The site on Stage 0 sporulation protein A homolog, a bacterial protein, poses a mixed chemical problem. Aromatic and aliphatic side chains lie among charged residues, across helices, strands and loops. A binder has to cover the greasy parts without stripping water from polar groups it cannot pair with.

The target sequence is: MRILIAEDDFACRKFLYKFLSLYGDCDITIDGIEAIDAYMIALDEEKPYDLICLDIMMPKMDGKKVLKAIRDIERQREIEESRRVKIIMTTALNDTTNVFDSFESGCEAYAAKPIDTDKFIKVMERLGLINKEG

The starting binder, a nanobody (VHH), is: QVQLQESGGGLVQPGGSLRLSCAASGSISSFNAVGWYRQAPGKQRELVAAIALYDFTGYADSVKGRFTISRDNAKNTVYLQMNSLKPEDTAVYYCTAYSNRKKRRYWGQGTQVTVSS

In silico complex, binder last:
Amino acid sequence: MRILIAEDDFACRKFLYKFLSLYGDCDITIDGIEAIDAYMIALDEEKPYDLICLDIMMPKMDGKKVLKAIRDIERQREIEESRRVKIIMTTALNDTTNVFDSFESGCEAYAAKPIDTDKFIKVMERLGLINKEG
Amino acid sequence: QVQLQESGGGLVQPGGSLRLSCAASGSISSFNAVGWYRQAPGKQRELVAAIALYDFTGYADSVKGRFTISRDNAKNTVYLQMNSLKPEDTAVYYCTAYSNRKKRRYWGQGTQVTVSS
């Protein structure tokens, strides 16, 4: 499984890297432009990411704009909905970002910081990224 | 078609409590997020509380610590427990839900909450 972590906060980025490296190969980006570039490079190499963990508050381009850009690229490249990258948005509670806005923009899940790893694992299982060990 | 129907609104004194219910005609476990917005007279509709899959919750700052959102999938119902009510909480409260599968946002008709000093 290939995972992209798009997170500018060092502590959260280090935590996510340690946690998610148990499940796949992780690449790190620290701003929204880097995240889009990494996504496009992976597509062009025919080794697309299976999961993007996308922080809403990032420099240069916020995560909601990144989410929209990635979904636009998928439509332009005619990627089947079943083969689209799974995007989990992460953010602090009670910022100005609405949970409904994230889902309406096309994310699969929303997670509040601090990340609850047990709940995050259940999300990945529901999205078909990992087996339920059964 | 999914329909959302709010209930439990009414008149309450400051410091009082109400529990709002939102009954869905379909399965609420199929929604990626469910929640509550409110609109006071002359004001824009604002988010009050939301709950996403696996009980990830969010609250407006103005209600944090006083309101609790929950859901009962077996009853297809979302609840908003409102404690320590203030006159500023007076508004029409709207239930809402979003489905990724349908790519659609659903709204209820609203229920009035009035906190009278």

All the structures and binding outcomes here come from computation, and none from experiment. Residues are numbered sequentially along each chain, without an antibody numbering scheme. Every replacement is in the binder, and each variant is compared with the parent, meaning the best design so far.

L53->M changes a CDR2 leucine that rests against target R126. The replacement is predicted to be tolerated, with no real gain, so the parent stays. Methionine makes the same contact, as might be expected of a similarly sized nonpolar side chain.

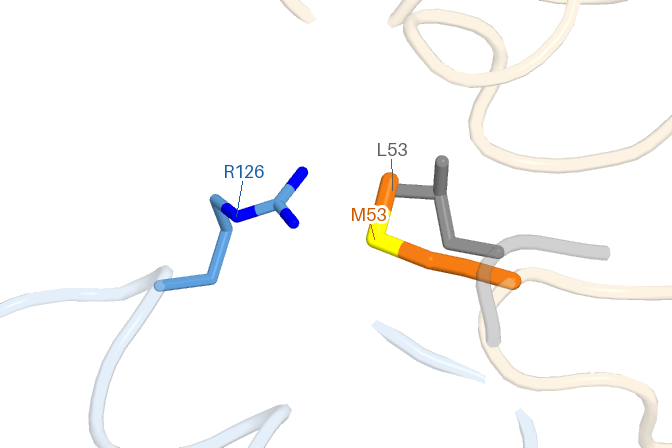
L53->M beside target R126, with the old side chain in gray, the new one in orange and the target in blue. The close-ups each come from a single predicted structure, whose polar contacts are dashed; the text counts only contacts that most of the models share.

In CDR3, Y98->N replaces a tyrosine lying against the target's helical residues F100, F103 and E104. This is predicted to be damaging. The variant has no reliable modelled pose, but a small polar amide plausibly cannot cover two phenylalanines as a ring does.

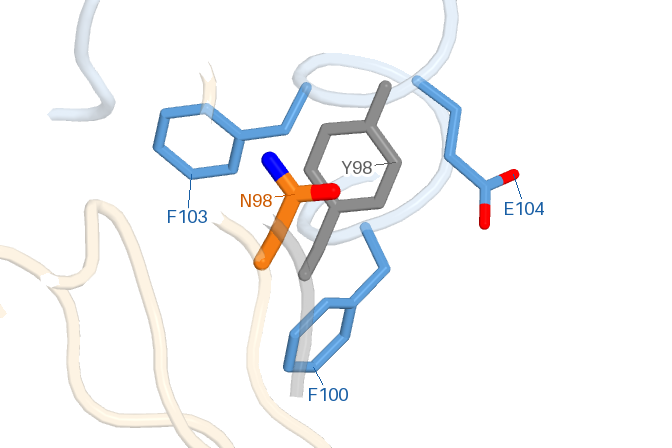
Y98->N with target F100, F103 and E104.

Y98->L puts leucine in place of that same ring on the helix. It too is predicted to be damaging, and its placement is uncertain. Hydrophobicity alone seems insufficient here, which suggests that the reach or flat face of an aromatic side chain matters.

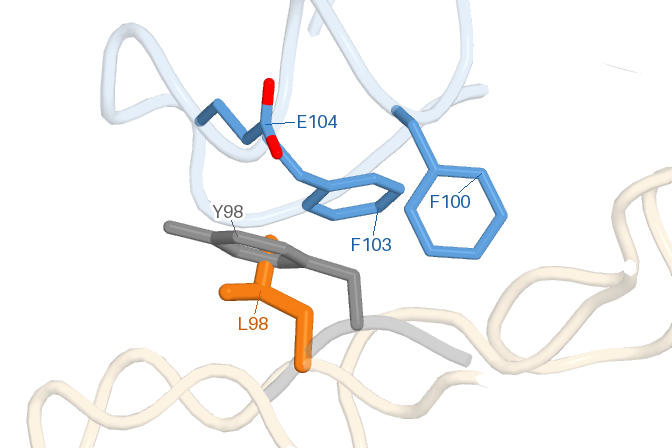
Y98->L with target F100, F103 and E104.

With L53->R, the leucine touching target R126 becomes positively charged. The prediction is that this is tolerated, and the parent is unchanged. R53 forms a main-chain hydrogen bond with the backbone of target Y110, while binder F56 trades target A111 and K119 for V99 and Y110. The gains and losses may simply cancel.

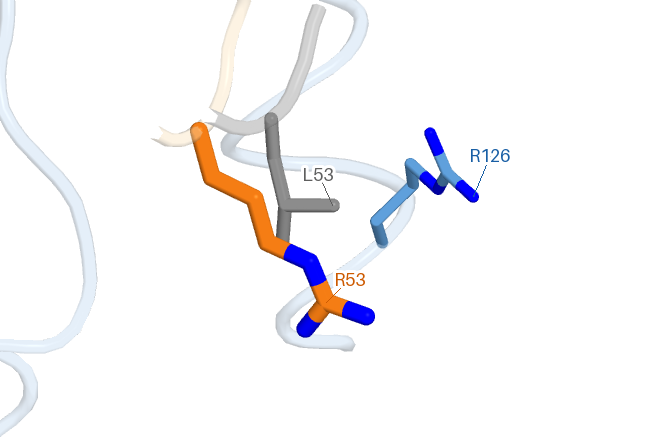
L53->R near target R126.

S29->Y enlarges a CDR1 serine that has no consistent contact with the target. It is predicted to be tolerated and is not carried forward. The tyrosine reaches target R126 and binder F56 again changes partners, so an added contact need not improve the whole interface.

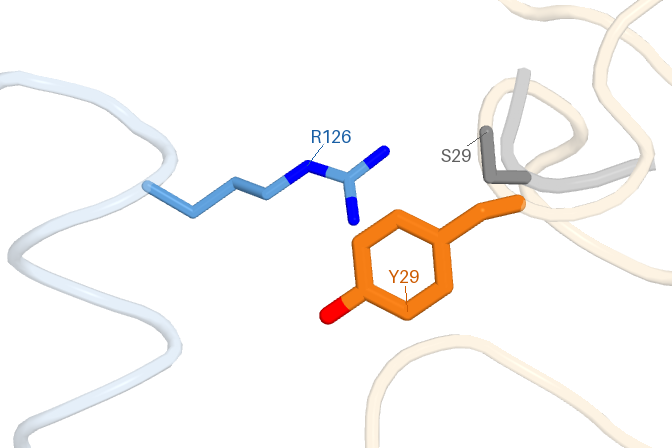
S29->Y near target R126.

V34->T + A52->F + L53->A alters two residues that graze target F100 and F103, respectively, and the leucine against target R126. Together they are predicted to be damaging, and no dependable pose emerges. Crowding by the new phenylalanine is one possibility, but the three effects cannot be separated.

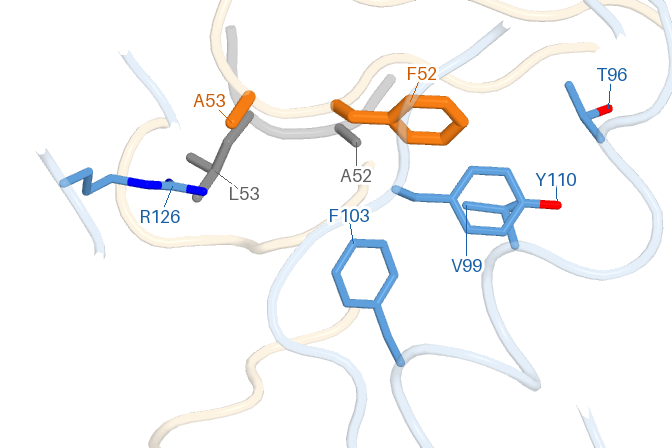
A52->F + L53->A with target T96, V99, F103, Y110 and R126.

A33->S + Y59->V + N100->G spans all three CDRs. Binder A33 sits against target F100 and F103, Y59 brushes target N94, and N100 lightly meets target F103, C107 and E108. This variant is predicted to be severely damaging and cannot be placed with confidence. A hydroxyl beside the phenylalanines could be costly, as could a more flexible CDR3, though neither is tested alone.

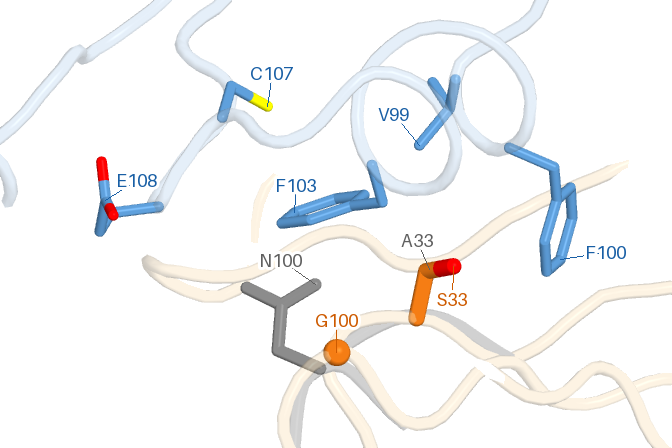
A33->S + N100->G laid onto the parent's pose, with target V99, F100, F103, C107 and E108.

N32->G removes a CDR1 side chain that leans on target F103. The replacement is predicted to be advantageous, and this variant becomes the parent. Glycine hardly reaches F103, but the backbone of binder S29 now hydrogen-bonds to target R126, and binder Y54 and D55 meet target K119 in place of F56. Glycine may let the loops settle in a way that outweighs the contacts given up.

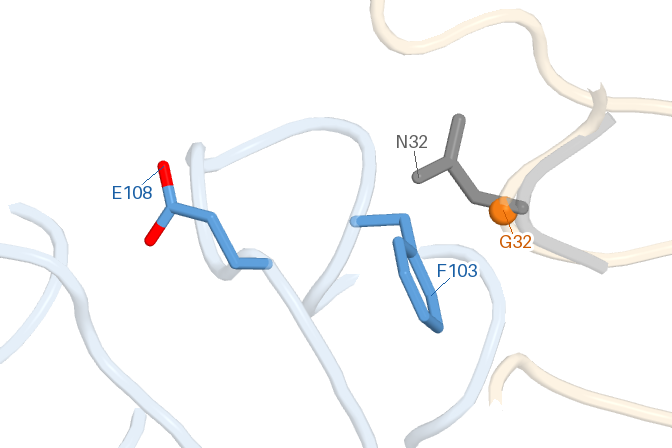
N32->G with target F103 and E108.

Next comes A33->V + Y54->M + Y98->W. In the parent, A33 contacts target F100 and F103, Y54 contacts target K119 and V123, and Y98 covers target F100, F103 and E104. The combination is predicted to be advantageous, so all three replacements enter the parent. V33 adds target V99, W98 keeps the old contacts and hydrogen-bonds to the backbone of target F103, and M54 only skims target R126. Hydrogen bonds also appear from binder L47 to target T96 and from binder Y59 and K64 to target N94. Fuller packing on the helix may help, although this variant cannot assign the credit.

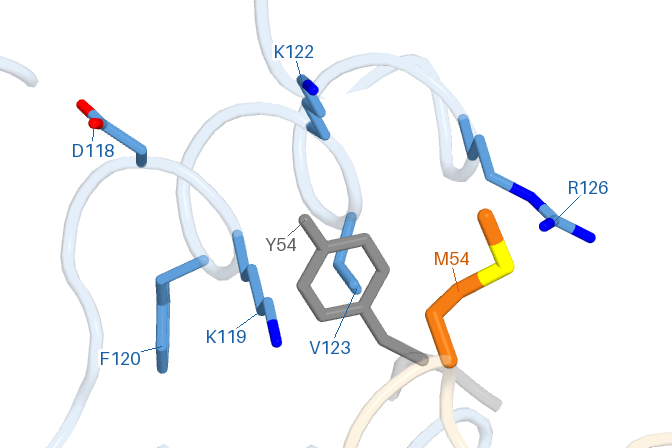
Y54->M with target D118, K119, F120, K122, V123 and R126.

G58->R puts a long side chain on a CDR2 glycine that just brushes the target loop at N94, D95 and T96. The result is predicted to be strongly damaging. Arginine hydrogen-bonds to the backbone of target A92, L93 and D95, but the bonds from binder L47 to target T96 and binder Y59 to target N94 disappear. Its bulk probably disrupts the close approach that glycine allows.

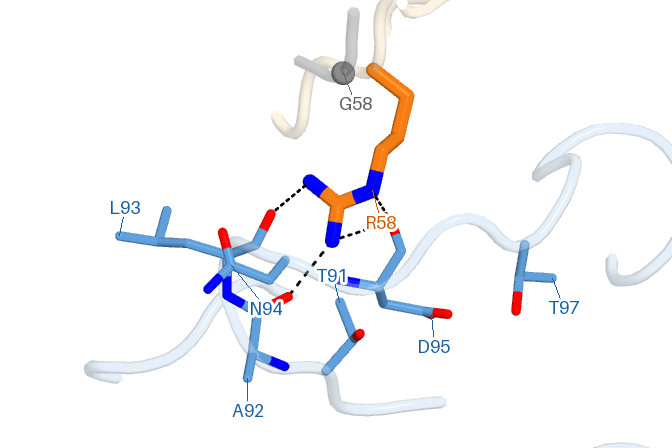
G58->R with target T91, A92, L93, N94, D95 and T97.

In L53->Y + F56->W + T96->Y, the old leucine touches target A109, the phenylalanine touches target T91, V99, Y110 and A112, and binder T96 touches target F100. The set is predicted to be damaging. Y53 hydrogen-bonds to target Y110 and R126, W56 to the backbone of target L93, and Y96 to target E104, while binder R105 loses its packing against target F100. With so much apparently gained, the contacts do not readily explain the result.

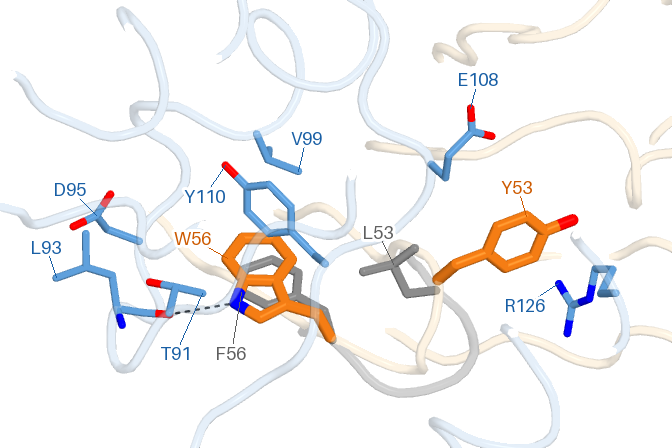
F56->W + L53->Y with target T91, L93, D95, V99, E108, Y110 and R126.

W98->Y reverts the tryptophan that covers target F100, F103 and E104 and bonds to the F103 backbone. The reversion is predicted to be tolerated, and the parent keeps W98. Tyrosine covers the same residues without that hydrogen bond. Either ring therefore seems to serve, and the earlier gain probably owes more to V33, M54 or both.

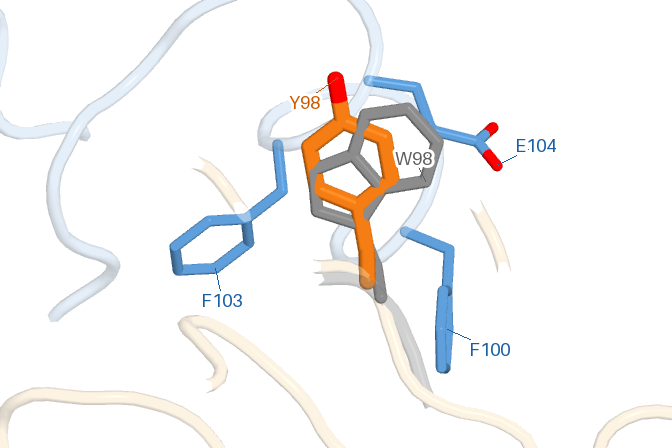
W98->Y with target F100, F103 and E104.

T57->S trims a methyl group from a CDR2 residue in marginal contact with target N94. It is predicted to be tolerated, leaving the parent as it is. Serine stays just as peripheral, which likely explains the small effect. Elsewhere, the backbone of binder S30 bonds to target R126, and binder D55 comes near the like-charged target D116.

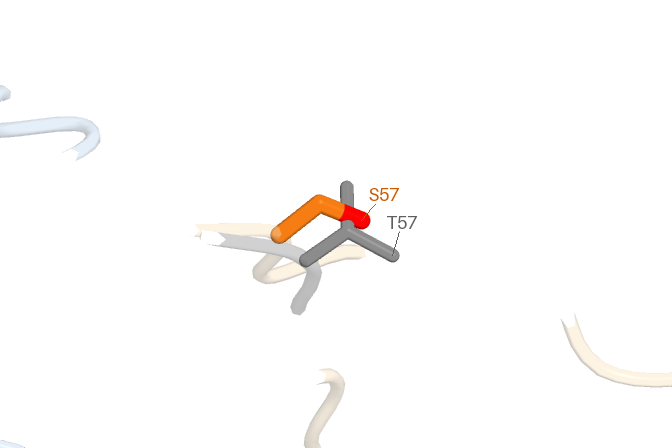
T57->S, with no target residue close enough to be drawn.

D55->G removes the CDR2 aspartate lying against target K119. This is predicted to be advantageous and gives a new parent. G55 only grazes target A112 and K119, but its neighbour M54 gains a backbone-to-backbone hydrogen bond with the target strand at A112. Glycine's freedom may permit that pairing, and removing a negative charge near target D116 could also help. The gain comes despite binder A52 losing its packing on target F103 and W98 losing its hydrogen bond there.

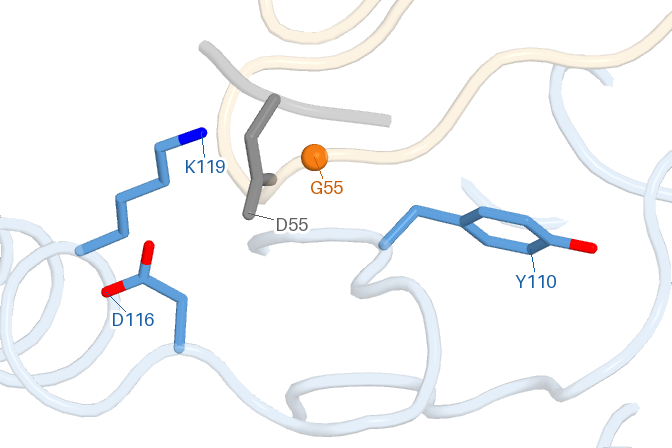
D55->G with target Y110, D116 and K119.

S29->T + A50->L + G55->F changes the serine whose backbone bonds to target R126, an alanine just touching target T96, V99 and F100, and the glycine near target A112 and K119. In the prediction, this is severely damaging. T29 keeps its bond, L50 presses on all three of the alanine's neighbours, and F55 meets target K119. However, the backbone bonds from binder L47 to target T96 and binder M54 to target A112 are lost, suggesting that added bulk holds the chains apart.

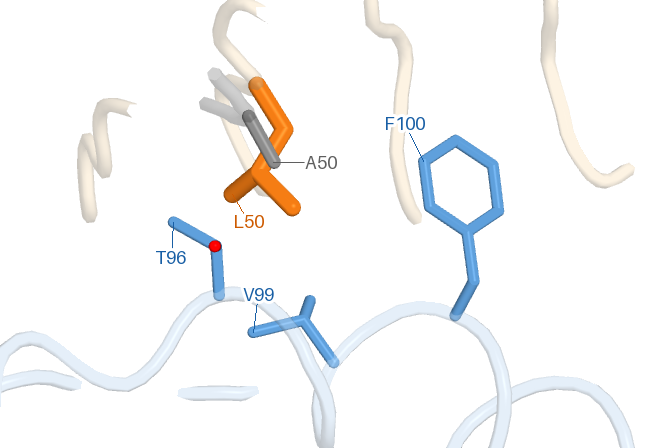
A50->L with target T96, V99 and F100.

S29->Y + V33->L + A50->Y enlarges the same serine and alanine, along with the valine against target V99, F100 and F103. This set is also predicted to be strongly damaging. Y29 and L33 retain their partners and Y50 contacts target T96, V99 and Y110, but binder M54 loses target A111, F120 and the bond to A112. Since S29->Y was tolerated in the starting design, crowding at position 50 or 33 is the likelier cause.

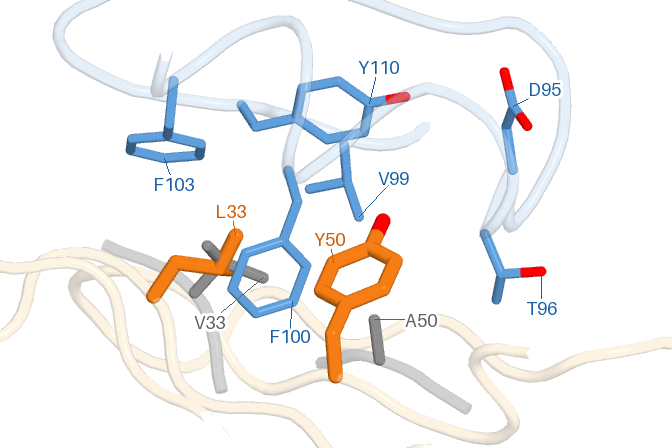
V33->L + A50->Y with target D95, T96, V99, F100, F103 and Y110.

V33->Y + W98->V + R105->K changes three residues on the target helix. V33 and W98 share target F100 and F103, while R105 lies against F100 and forms a salt bridge with target E104. The variant is predicted to be severely damaging, with no trustworthy pose. Losing the ring at position 98 fits the earlier asparagine and leucine results, though the other replacements may contribute.

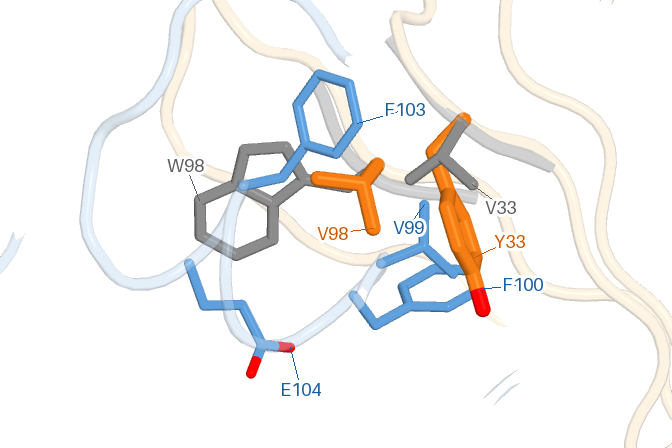
V33->Y + W98->V laid onto the parent's pose, with target V99, F100, F103 and E104.

A52->G removes a CDR2 methyl group that scarcely reaches target Y110. The replacement is predicted to be damaging. Glycine makes no consistent target contact, and the backbone bond between binder M54 and target A112 is lost. Alanine may matter mainly by holding the loop in shape.

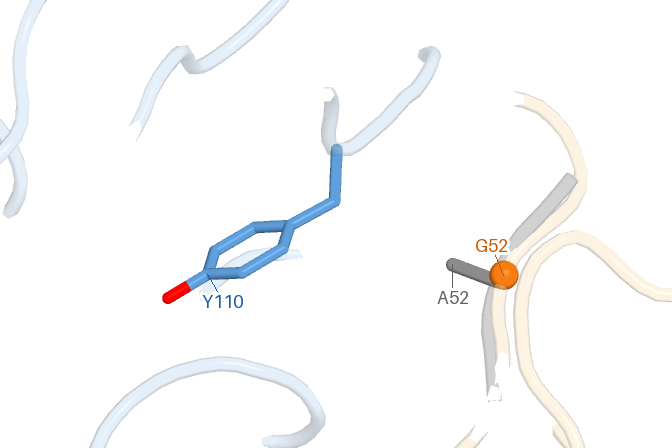
A52->G near target Y110.

The best design overall carries N32->G + A33->V + Y54->M + D55->G + Y98->W. It is predicted to be far better than the starting nanobody, and its interface is modelled with confidence.

Its sequence is: QVQLQESGGGLVQPGGSLRLSCAASGSISSFGVVGWYRQAPGKQRELVAAIALMGFTGYADSVKGRFTISRDNAKNTVYLQMNSLKPEDTAVYYCTAWSNRKKRRYWGQGTQVTVSS

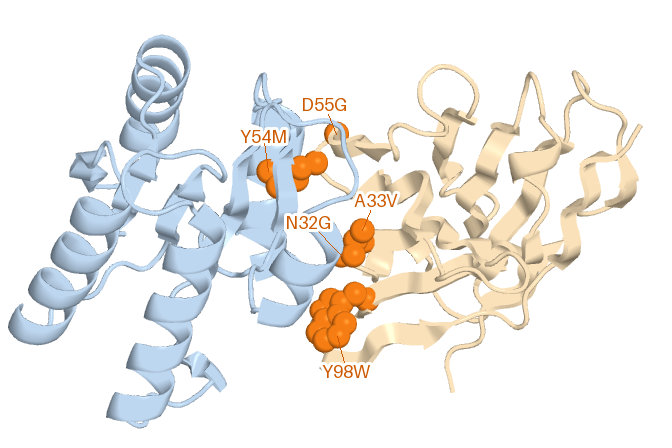
The whole final complex, with the target in pale blue, the binder in pale orange and the side chains that differ from the start as orange spheres.

The predictions favor a binder that covers target V99, F100 and F103 with a compact nonpolar residue at position 33 and an aromatic ring, tyrosine or tryptophan, at 98. Binder L47, T96 and R105 complete the packing around target F100, while binder R105 and K103 form salt bridges with target E104 and E81, respectively. In CDR2 of the best design, M54 lies against target I88, A111, F120 and V123, and F56 against target T91, V99 and Y110.

They also favor small residues that appear to let the backbone make its own hydrogen bonds. Glycine at binder position 32 accompanies the bond to target R126, glycine at 55 the bond to target A112, and glycine at 58 the bonds to target N94 and T96. Position 52 prefers alanine to glycine, so flexibility does not help everywhere. Positions 29, 53 and 57 accept the single replacements tried without improving.

The predictions argue against losing the ring at 98, placing a large side chain at 58 and, less certainly, adding bulk at 50. New side-chain contacts are a poor trade on this target when they cost existing backbone hydrogen bonds.